# Designing an antibody Fv against acyl carrier protein: a review of the edits

The target was acyl carrier protein, possibly a single domain of it. Every structure and binding effect described here was computed; nothing was measured. Residues are numbered sequentially along each chain.

Target sequence: MTQGPEQTITDTIRELITRRGDTPPEITHESKIGPDLDLDSLELAELSAALEDELGSDPYSQGIIPATVGELVAFYA

Starting design, VH then VL: VH: QVQLVQSGAEVKKPGSSVKVSCKASGYTFTRYGIHWVRQAPGQGLEWIGYINTKTGKTEYNQNFKDKATITADESTNTAYMELSSLRSEDTAFYFCARLAHTRNYWGQGTTVTVSS VL: DIQLTQSPSSLSASVGDRVTMSCKSSQSFSDDYIGDNILAWYQQKPGKAPKLLIYWASILASGVPSRFSGSGSGTDFTLTISSLQPEDIATYYCHQLGEISTFGGGTKLEIK

The predicted pose of the binder on its target:
């Protein structure tokens, strides 16, 4: 089966971390997008833009500010 | 392709109400919220509020909590903003918008004129 | 609620000038998803809807000329036009989109 929103989100995060030369950490639904993934502002902007393009929507458009990967996955489901 | 089409201009008397519609097309209506913004003549942009089109949840600028009511009808892909107890100060251009951080789409605007 | 204060309220400059305008937030808008750079800049010409120029403080929106740039973080943000052109006559707004949304009061830019 092809990937769903969760796989798209986690693959995108891993790609961003790998691109800067780092090893991606374990990503779980409890992972906090900022503190646990150590993404900088440009990486967060790129993540948000990529997810909008691939999955449609932006959590802020609907008044949602996701703090964890699980919350992000739930928004795009 | 994404398009927001608003209802036409309104001329109203003080004390009455008005309901402005915003029909969305070119995307899945429940994926993005609809925001309302007003601009009084010669003035800046003022955010009124939004509706979460999936859940129906709304939030408002405090200045508009007793003035505006925002609703949405998924079956017609249409959002609405009703303004109550109209006063001359409510004369303005009203936009609906699909706001996001990377892309925004705006309706053409609706003039509401309140005069006796 | 967050307030955005833009300065100056109006500005007059000549073609070719470097133009800078400011947006200050009453409090830092920061979260775990987007960080502290969640500020957009819009250009609005009379009778038209606003046009997105800059998002997340510094990223140019598609199709926007490279003479526009944004900078800042936290509470202090700046829009710069490196070489002013006649078509840049407009009012410029900063905007934050969060759990609620806020626009600045605008900076009206005129050409001498």
């Amino acid at each position: 089966m092809t990937q769903g929103p969760e796989q798209t989100i986690t693959d995108t995060i891993r790609e961003l971390i790998t691109r800067r030369g780092d090893t991606p950490p374990e990503i779980t639904h409890e992972s906090k997008i900022g503190p646990d993934l150590d993404l900088d502002s440009l990486e967060l902007a790129e993540l948000s833009a990529a997810l909008e393009d691939e999955l449609g929507s932006d959590p802020y458009s609907q008044g949602i500010i996701p703090a964890t990967v699980g919350e992000l996955v739930a928004f795009y489901a | 392709q994404v398009q927001l089409v608003q209802s036409g201009a309104e001329v109203k008397k003080p004390g009455s109400s008005v309901k402005v519609s915003c029909k969305a097309s070119g995307y899945t209506f429940t994926r993005y919220g609809i925001h309302w913004v007003r601009q009084a003549p010669g003035q800046g942009l003022e955010w009124i509020g939004y509706i979460n089109t999936k859940t129906g949840k709304t939030e408002y600028n405090q200045n508009f909590k007793d003035k505006a009511t925002i609703t949405a009808d998924e079956s017609t892909n249409t959002a609405y903003m009703e303004l109550s107890s109209l006063r001359s100060e409510d004369t303005a251009f009203y936009f609906c918008a699909r706001l996001a951080h990377t892309r925004n789409y705006w309706g053409q605007g609706t003039t509401v004129t309140v005069s006796s | 609620d967050i307030q955005l204060t833009q300065s100056p309220s109006s500005l007059s400059a000549s073609v070719g000038d470097r133009v800078t305008m400011s947006c200050k937030s009453s409090q830092s808008f920061s979260d775990d998803y987007i960080g502290d750079n969640i500020l957009a800049w819009y250009q609005q010409k009379p009778g038209k809807a606003p046009k997105l120029l800059i998002y997340w403080a510094s990223i140019l929106a598609s199709g926007v000329p490279s003479r526009f740039s944004g900078s800042g973080s936290g509470t202090d943000f700046t829009l710069t036009i490196s070489s002013l052109q006649p078509e840049d006559i407009a009012t410029y707004y900063c905007h934050q989109l969060g759990e609620i949304s806020t626009f600045g009061g605008g900076t009206k830019l005129e050409i001498k």

## 1. VH Arg103Leu / VL Asp32Ile

The first step edited CDR-H3 and CDR-L1 together, and the pair scored far below the starting design in predicted binding, so the start remained the working design. VH Arg103 had formed a salt bridge with the target's Asp53. VL Asp32 had shared a backbone-to-backbone hydrogen bond with target Gly34 and packed against target Ala67. The variant had no reliable modelled placement, so its new contacts cannot be read. A likely factor is that leucine carries no charge to answer Asp53, though the step does not separate the two edits.

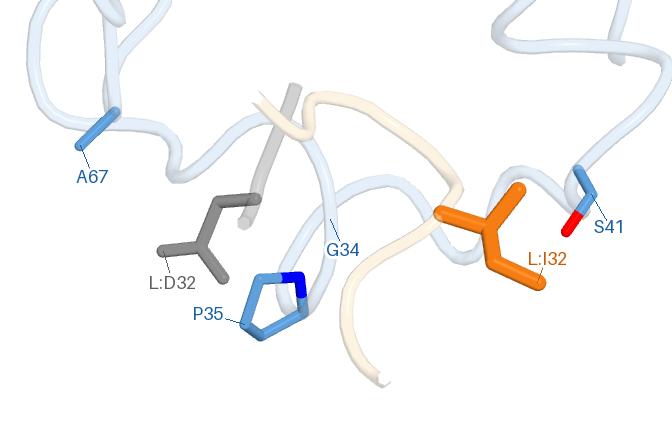
VL Asp32Ile laid onto the earlier design's pose, with the old side chain in gray, the new one in orange and target residues, including Gly34 and Ala67, in blue. Each close-up shows one of several predicted models, with close polar atoms joined by dashes; the description keeps to bonds found in a majority of the models.

## 2. VH Gly33Asp / VH Tyr50Ser

These edits fell in CDR-H1 and CDR-H2. The variant scored far below the working design, which was kept. Gly33 had met target Ser61 and Gln62 through backbone hydrogen bonds, while Tyr50 had rested against target Gln62 and Gly63. Again the model could not place the variant dependably. Glycine has no side chain, so the added bulk of aspartate may have crowded a close backbone contact; serine also gave up the tyrosine ring. Either could have contributed.

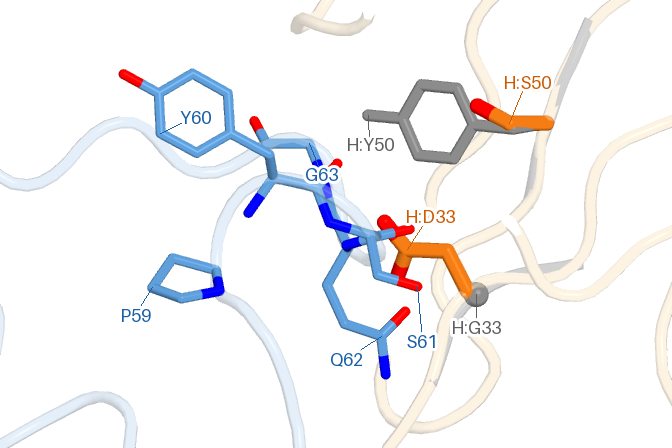
VH Gly33Asp and VH Tyr50Ser laid onto the earlier design's pose, near target Ser61, Gln62 and Gly63.

## 3. VH Thr30Ile / VH Tyr32Arg

Both edits were in CDR-H1, and together they scored far below the working design, which did not change. Thr30 had used its backbone to hydrogen-bond target Gln62. Tyr32 had packed on target Gly56 and Ser57, and its side chain had also hydrogen-bonded the backbone of Ser57. No trustworthy pose emerged for the variant. The loss of tyrosine's aromatic ring at position 32 is a plausible reason, but Thr30Ile may have played a part.

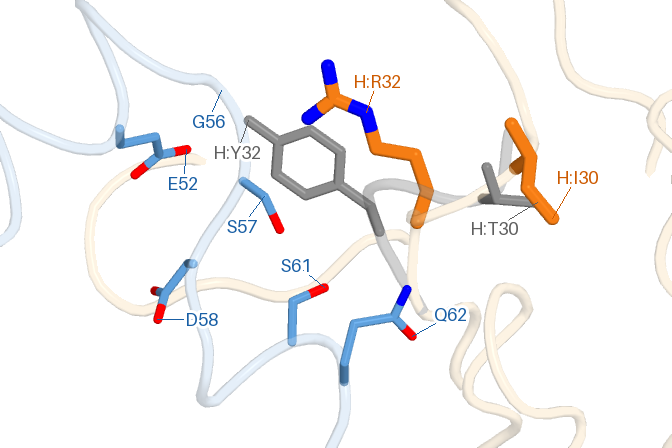
VH Tyr32Arg and VH Thr30Ile laid onto the earlier design's pose, near target Gly56, Ser57 and Gln62.

## 4. VH Tyr50Glu / VL Asp31Glu

This step, in CDR-H2 and CDR-L1, scored below the working design and was not carried forward. Tyr50's packing on target Gln62 and Gly63 gave way to a hydrogen bond from the Glu50 side chain to the backbone of Gly63. VL Asp31 had hydrogen-bonded target Tyr60 and packed on it and on Ile65; Glu31 held no lasting contact. VL Tyr33 also lost its packing on target Ser48, Pro59 and Leu72, while VH Arg31 and Tyr32 gained some packing. One hydrogen bond probably did not make up for the lost aromatic surface at position 50, although Asp31Glu may share the blame.

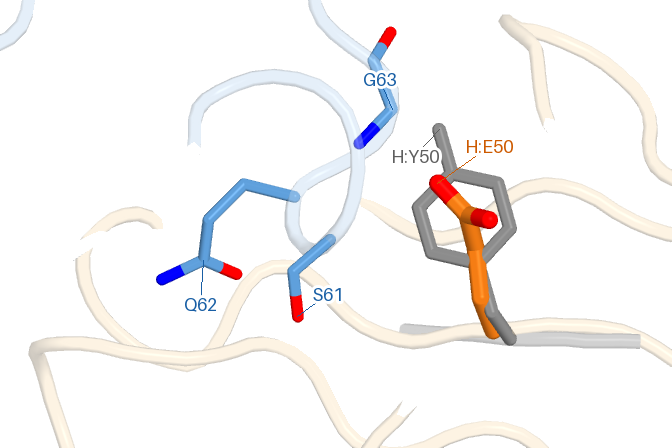
VH Tyr50Glu beside target Ser61, Gln62 and Gly63.

## 5. VH Tyr32Arg / VL Asp32Ser

Here an edit in CDR-H1 was joined to one in CDR-L1, and the result scored far below the working design, which stood. VH Tyr32 gave up the same packing and hydrogen bond at target Gly56 and Ser57 as in step 3. VL Asp32 had been in contact with target Gly34 and Ala67. With no dependable pose, the replacement contacts are unknown. Losing the ring at VH position 32 again fits the result, without proving that this edit caused it.

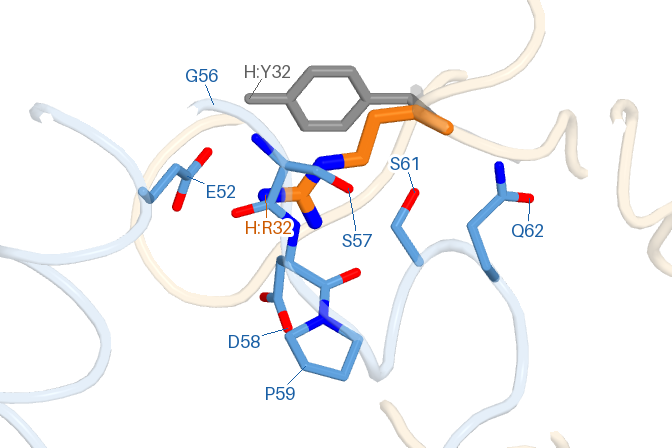
VH Tyr32Arg laid onto the earlier design's pose, near target Glu52, Gly56 and Ser57.

## 6. VH Gly33Ala / VH His101Ser

With these edits in CDR-H1 and CDR-H3, the design scored below the working one, which was retained. Ala33 kept a backbone hydrogen bond to target Gln62 and packed on it, but lost its bonds to Ser61. Ser101 kept the kinds of contact His101 had made: hydrogen bonds to target Asp58 and packing on Tyr60. Nearby, VH Asn52 and Thr53 lost side-chain hydrogen bonds to Gln62, and Leu99 lost its backbone bond to Ser61. Even alanine's small added bulk may have disturbed this tight region, though the serine edit cannot be cleared.

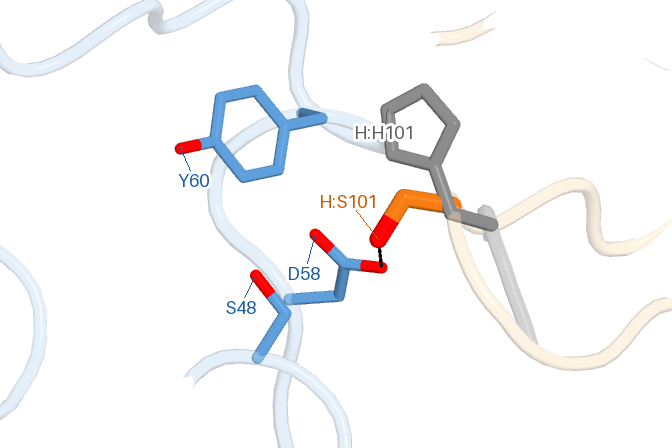
VH His101Ser beside target Ser48, Asp58 and Tyr60.

## 7. VH Tyr50Pro / VH Asn52Ile

Two CDR-H2 positions were edited, and the variant scored far below the working design, leaving it in place. Tyr50 had packed on target Gln62 and Gly63. Asn52 had packed on Gln62 too, with its side chain hydrogen-bonded to that residue's backbone. The variant's pose was too uncertain to interpret. Isoleucine's side chain cannot form hydrogen bonds and proline has no aromatic ring, so both edits removed something the old contacts had used.

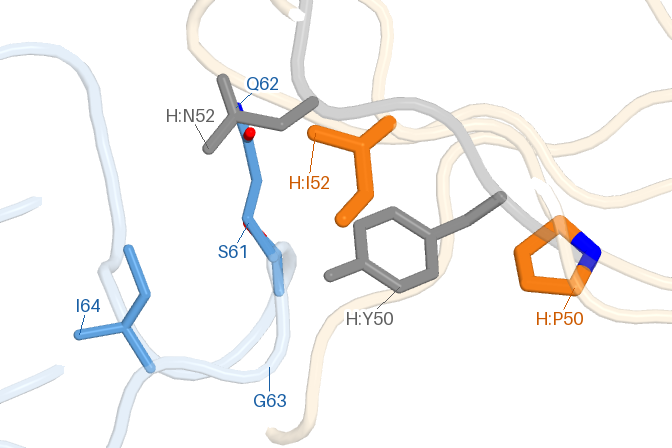
VH Asn52Ile and VH Tyr50Pro beside target Ser61, Gln62 and Gly63.

## 8. VH Leu99Tyr / VH Arg103Leu

This pair lay within CDR-H3. It scored far below the working design, and neither edit was kept. Leu99 had reached target Ser61 through a backbone hydrogen bond, and Arg103 had paired with target Asp53 in a salt bridge. The model again settled on no firm placement. Removing the positive charge opposite Asp53 is a reasonable explanation, as in step 1, but the larger side chain at position 99 may also have mattered.

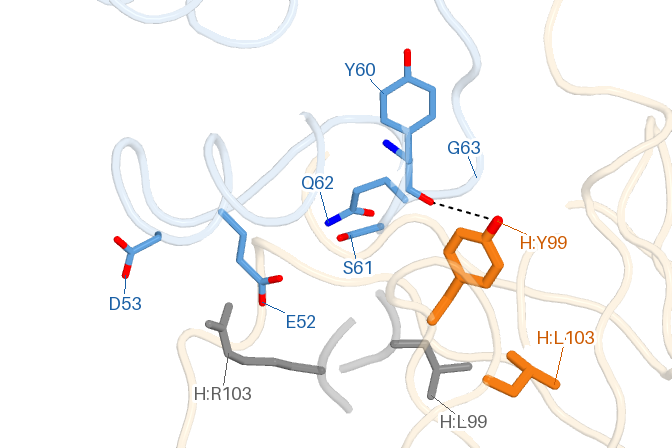
VH Leu99Tyr and VH Arg103Leu beside target Asp53, Ser61 and Gln62.

## 9. VH Thr102Arg / VL Asp32Leu

Edits in CDR-H3 and CDR-L1 gave a variant that scored far above the working design and replaced it. Thr102 had packed on target Ala49 and hydrogen-bonded Glu52. Arg102 kept the Ala49 packing, added packing on Glu52, and formed salt bridges with both Glu52 and Asp53. VL Leu32 gave up Asp32's contacts with Gly34 and Ala67 for only a faint touch on Ile65, and VH His101 lost its side-chain hydrogen bond to Asp58. The gain plausibly came from a positive charge meeting two acidic residues, but Leu32's share was not isolated.

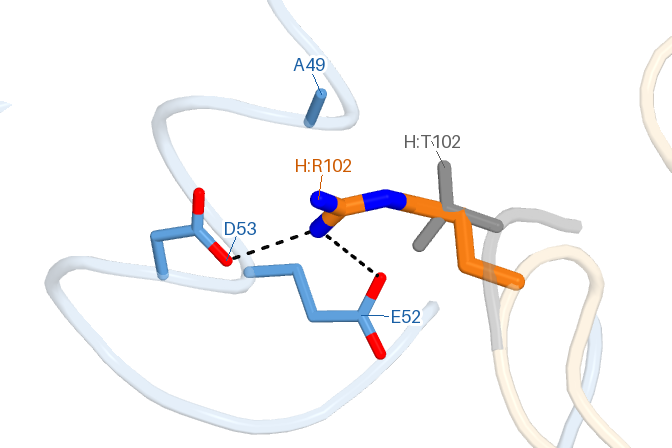
VH Thr102Arg beside target Ala49, Glu52 and Asp53.

## 10. VH Lys54Ile / VH Ala100Lys

Made on the new working design, these edits in CDR-H2 and CDR-H3 scored far below it and were dropped. The Lys54 side chain had hydrogen-bonded the backbone of target Ala77, and Ala100 had packed on target Asp58. The variant could not be placed with confidence. Isoleucine cannot replace the lysine's hydrogen bond, which may explain part of the drop. A lysine near Asp58 might look attractive on charge alone, yet it did not rescue the pair.

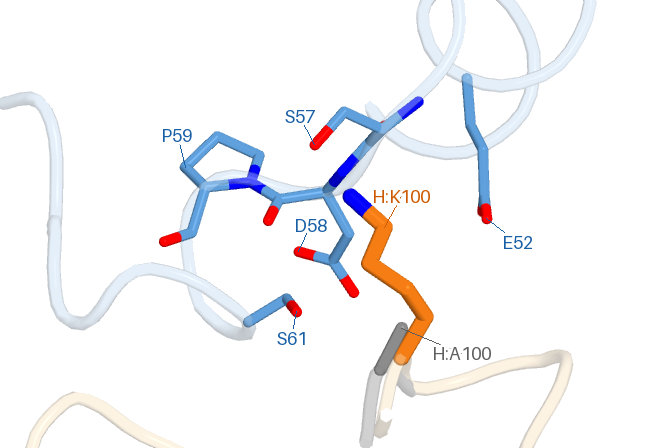
VH Ala100Lys laid onto the earlier design's pose, near target Ser57, Asp58 and Pro59.

## 11. VH Tyr32Arg / VL Tyr33Phe

The step joined CDR-H1 and CDR-L1 edits and scored far below the working design, which was unchanged. VH Tyr32 had packed on target Ser57 and hydrogen-bonded its backbone. VL Tyr33 had packed broadly, touching target Ile33, Ser48, Pro59, Tyr60, Pro66 and Leu72. No usable pose was obtained. Phenylalanine keeps the ring and loses only the hydroxyl, so the more drastic change at VH position 32 is the likelier culprit, though this remains a guess.

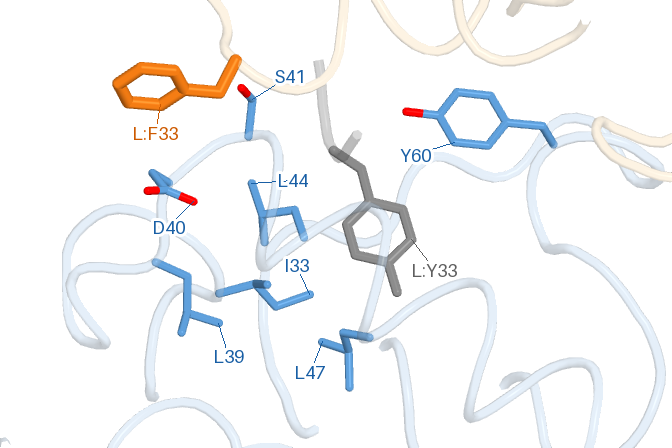
VL Tyr33Phe laid onto the earlier design's pose, near target Ile33, Leu47 and Tyr60.

## 12. VH Arg103Tyr / VL Leu32Val

This variant, edited in CDR-H3 and CDR-L1, scored below the working design and was set aside. Arg103 had formed salt bridges with target Glu52 and Asp53; Tyr103 only packed on Glu52. VL Val32 packed on target Ala67, where Leu32 had made slight contact with Ile65. The contacts point towards the lost charge at position 103 as the likely cost, with valine's effect unresolved.

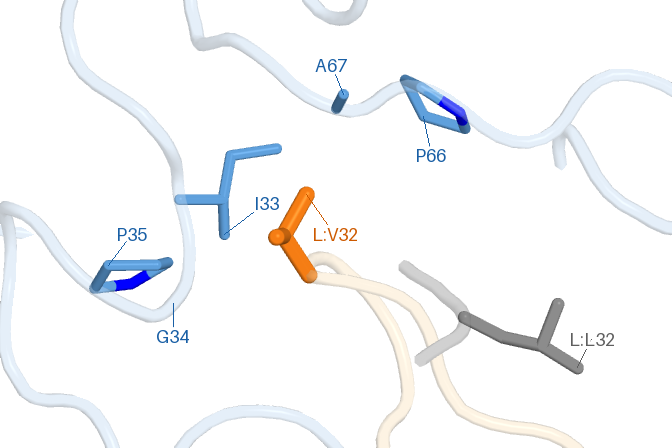
VL Leu32Val, with the old binder laid onto the new pose, near target Ile33, Gly34 and Ala67.

## 13. VL Ile34Leu / VL Trp56Phe

Edits in CDR-L1 and CDR-L2 produced a design that scored above the working one and took its place. Leu34 kept Ile34's backbone hydrogen bond to target Tyr60 and its packing there, but lost packing on Ser48. Phe56 still packed on target Ala45, no longer on Ala49. Elsewhere, VH His101 regained its side-chain hydrogen bond to Asp58, and VL Asn37 hydrogen-bonded Ser41. Both edits kept the nonpolar character of their positions, which may be why they were tolerated; the contacts do not show which one brought the gain.

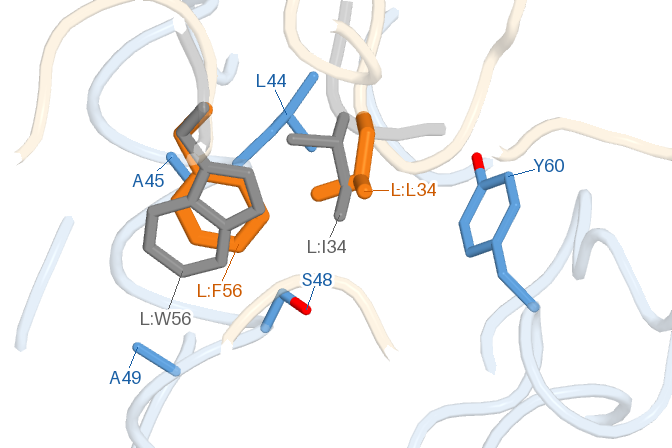
VL Ile34Leu and VL Trp56Phe beside target Ala45, Ser48 and Tyr60.

## 14. VH Arg31Leu / VH Arg102Tyr

Two arginines, in CDR-H1 and CDR-H3, were replaced, and the variant scored far below the working design, which was kept. The Arg31 side chain had hydrogen-bonded the backbones of target Leu55 and Gly56. Arg102 had formed salt bridges with Glu52 and Asp53 and hydrogen-bonded the backbone of Ala49. The new pose was not reliable. Both edits removed positive charge beside an acidic stretch of the target, a fitting explanation that does not rank one above the other.

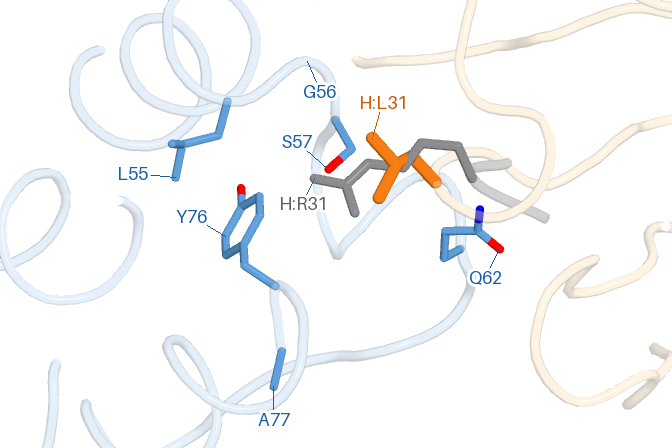
VH Arg31Leu beside target Leu55, Gly56 and Ser57.

## 15. VH Thr53Val / VL Ile38Phe

With one edit in CDR-H2 and one in CDR-L1, the variant scored far below the working design and went no further. Thr53 had hydrogen-bonded target Gln62 through both backbone and side chain; Val53 scarcely reached it. VL Phe38 still packed on target Tyr60, as Ile38 had. VH Arg31 gained a backbone hydrogen bond to Gln62, and Tyr32 packed on Glu52. Valine is close to threonine in size but lacks its hydroxyl, so lost polarity is the likelier cost, although Phe38 was not tested alone.

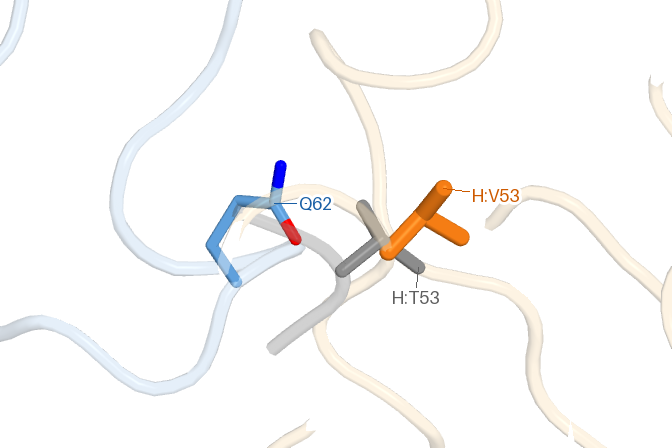
VH Thr53Val beside target Gln62.

## 16. VH Tyr32Gln / VL Phe56Ser

These CDR-H1 and CDR-L2 edits scored far below the working design, which remained. Gln32 traded Tyr32's contacts with target Ser57 for a hydrogen bond to Ser61. VL Ser56 made only marginal contact with Ala45, where Phe56 had packed. VH Gly33, His35 and Leu99 all lost hydrogen bonds to Ser61, while VH His101 gained one to Ser48 and VL Asn37 packed on Ala45. Each edit replaced an aromatic ring with a smaller polar group, which probably weakened the packing on both sides.

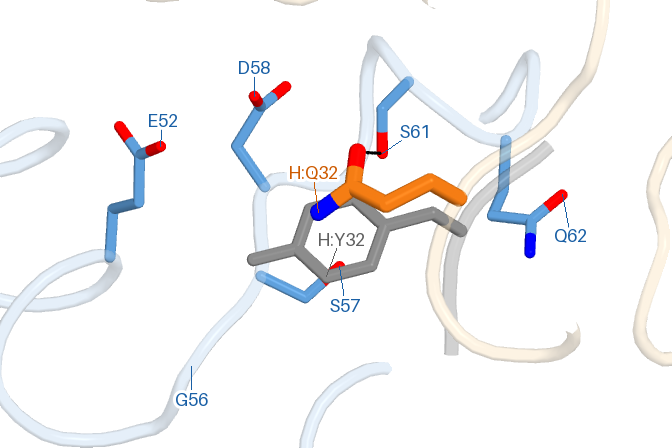
VH Tyr32Gln beside target Gly56, Ser57 and Ser61.

## 17. VH Tyr32Arg / VH Arg103Ser

The CDR-H1 and CDR-H3 edits together scored far below the working design, so it stayed as it was. Tyr32 had packed on target Ser57 and hydrogen-bonded its backbone, and Arg103 had held a salt bridge with Asp53. The variant's placement was again unreliable. Serine cannot supply the charge that arginine offered Asp53, and the ring at position 32 was gone as well; either loss could account for the fall.

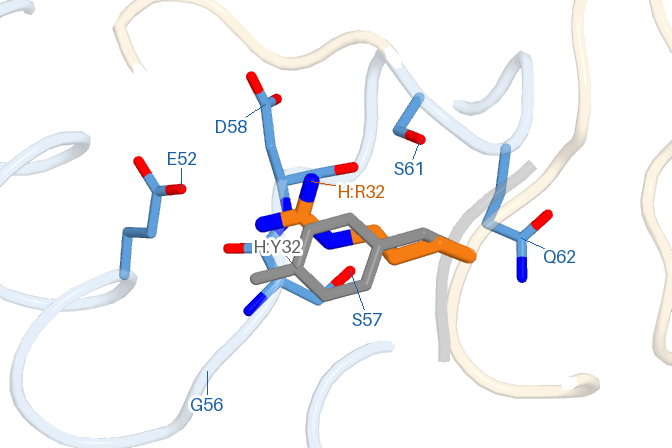
VH Tyr32Arg laid onto the earlier design's pose, near target Gly56, Ser57 and Asp58.

## 18. VH Arg102Tyr / VL Ile38Phe

Edits in CDR-H3 and CDR-L1 left the variant far below the working design in predicted score, and it was not adopted. Tyr102 packed on target Ala49, Glu52 and Asp53 and hydrogen-bonded Asp53, but Arg102's salt bridges and its bond to the Ala49 backbone were gone. VL Phe38 kept its packing on Tyr60. VH Tyr32 and Arg103 picked up extra packing. Close contact without positive charge was probably a poor exchange at position 102, with Phe38's effect still open.

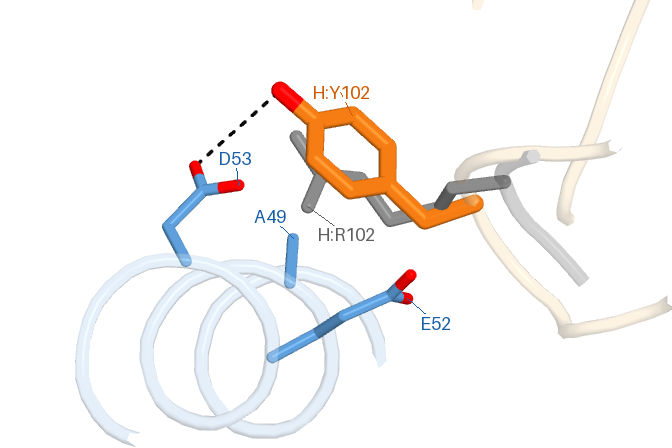
VH Arg102Tyr beside target Ala49, Glu52 and Asp53.

## The best design

The best design overall was the one reached in step 13. It carried VH Thr102Arg, VL Asp32Leu, VL Ile34Leu and VL Trp56Phe, and its predicted binding scored far above the start.

Final design, VH then VL: VH: QVQLVQSGAEVKKPGSSVKVSCKASGYTFTRYGIHWVRQAPGQGLEWIGYINTKTGKTEYNQNFKDKATITADESTNTAYMELSSLRSEDTAFYFCARLAHRRNYWGQGTTVTVSS VL: DIQLTQSPSSLSASVGDRVTMSCKSSQSFSDLYLGDNILAWYQQKPGKAPKLLIYFASILASGVPSRFSGSGSGTDFTLTISSLQPEDIATYYCHQLGEISTFGGGTKLEIK

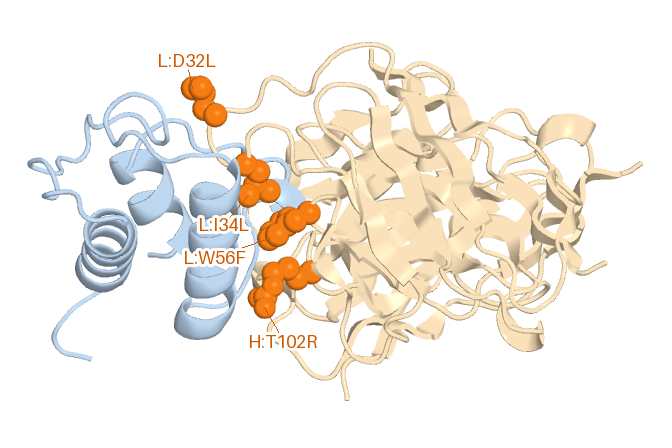
The whole final complex, target in pale blue and binder in pale orange, with the side chains that differ from the start as orange spheres.

## What this target wants from a binder

The predictions favor positive charge from CDR-H3 against the target's acidic Glu52 and Asp53. Arginine at VH 102 came in with the largest gain, and every variant that replaced VH Arg102 or Arg103 scored lower, though always alongside another edit.

Around target Gly56 to Gly63, they favor tyrosine at VH 32 and 50, with glycine at VH 33, where even alanine appeared in a weaker design. Polar side chains suit VH 52 and 53, which hydrogen-bond Gln62, and arginine suits VH 31, which reaches the backbones of Leu55 and Gly56.

On the VL side, the predictions favor nonpolar or aromatic groups facing Ala45 and Tyr60: leucine at 34, phenylalanine at 56 and, more tentatively, the original tyrosine at 33. Leucine at VL 32 belongs to the best design, but isoleucine, serine and valine there appeared only in weaker pairs, so its own value is uncertain. Phenylalanine at VL 38 kept its contact yet never appeared in an improved design.

The edits to avoid, on this evidence, are those that strip charge from VH 102 or 103, remove the rings at VH 32 or 50, add bulk at VH 33, or put purely nonpolar side chains at VH 52 or 53. Because the edits came in pairs, testing them singly would be the most useful next check.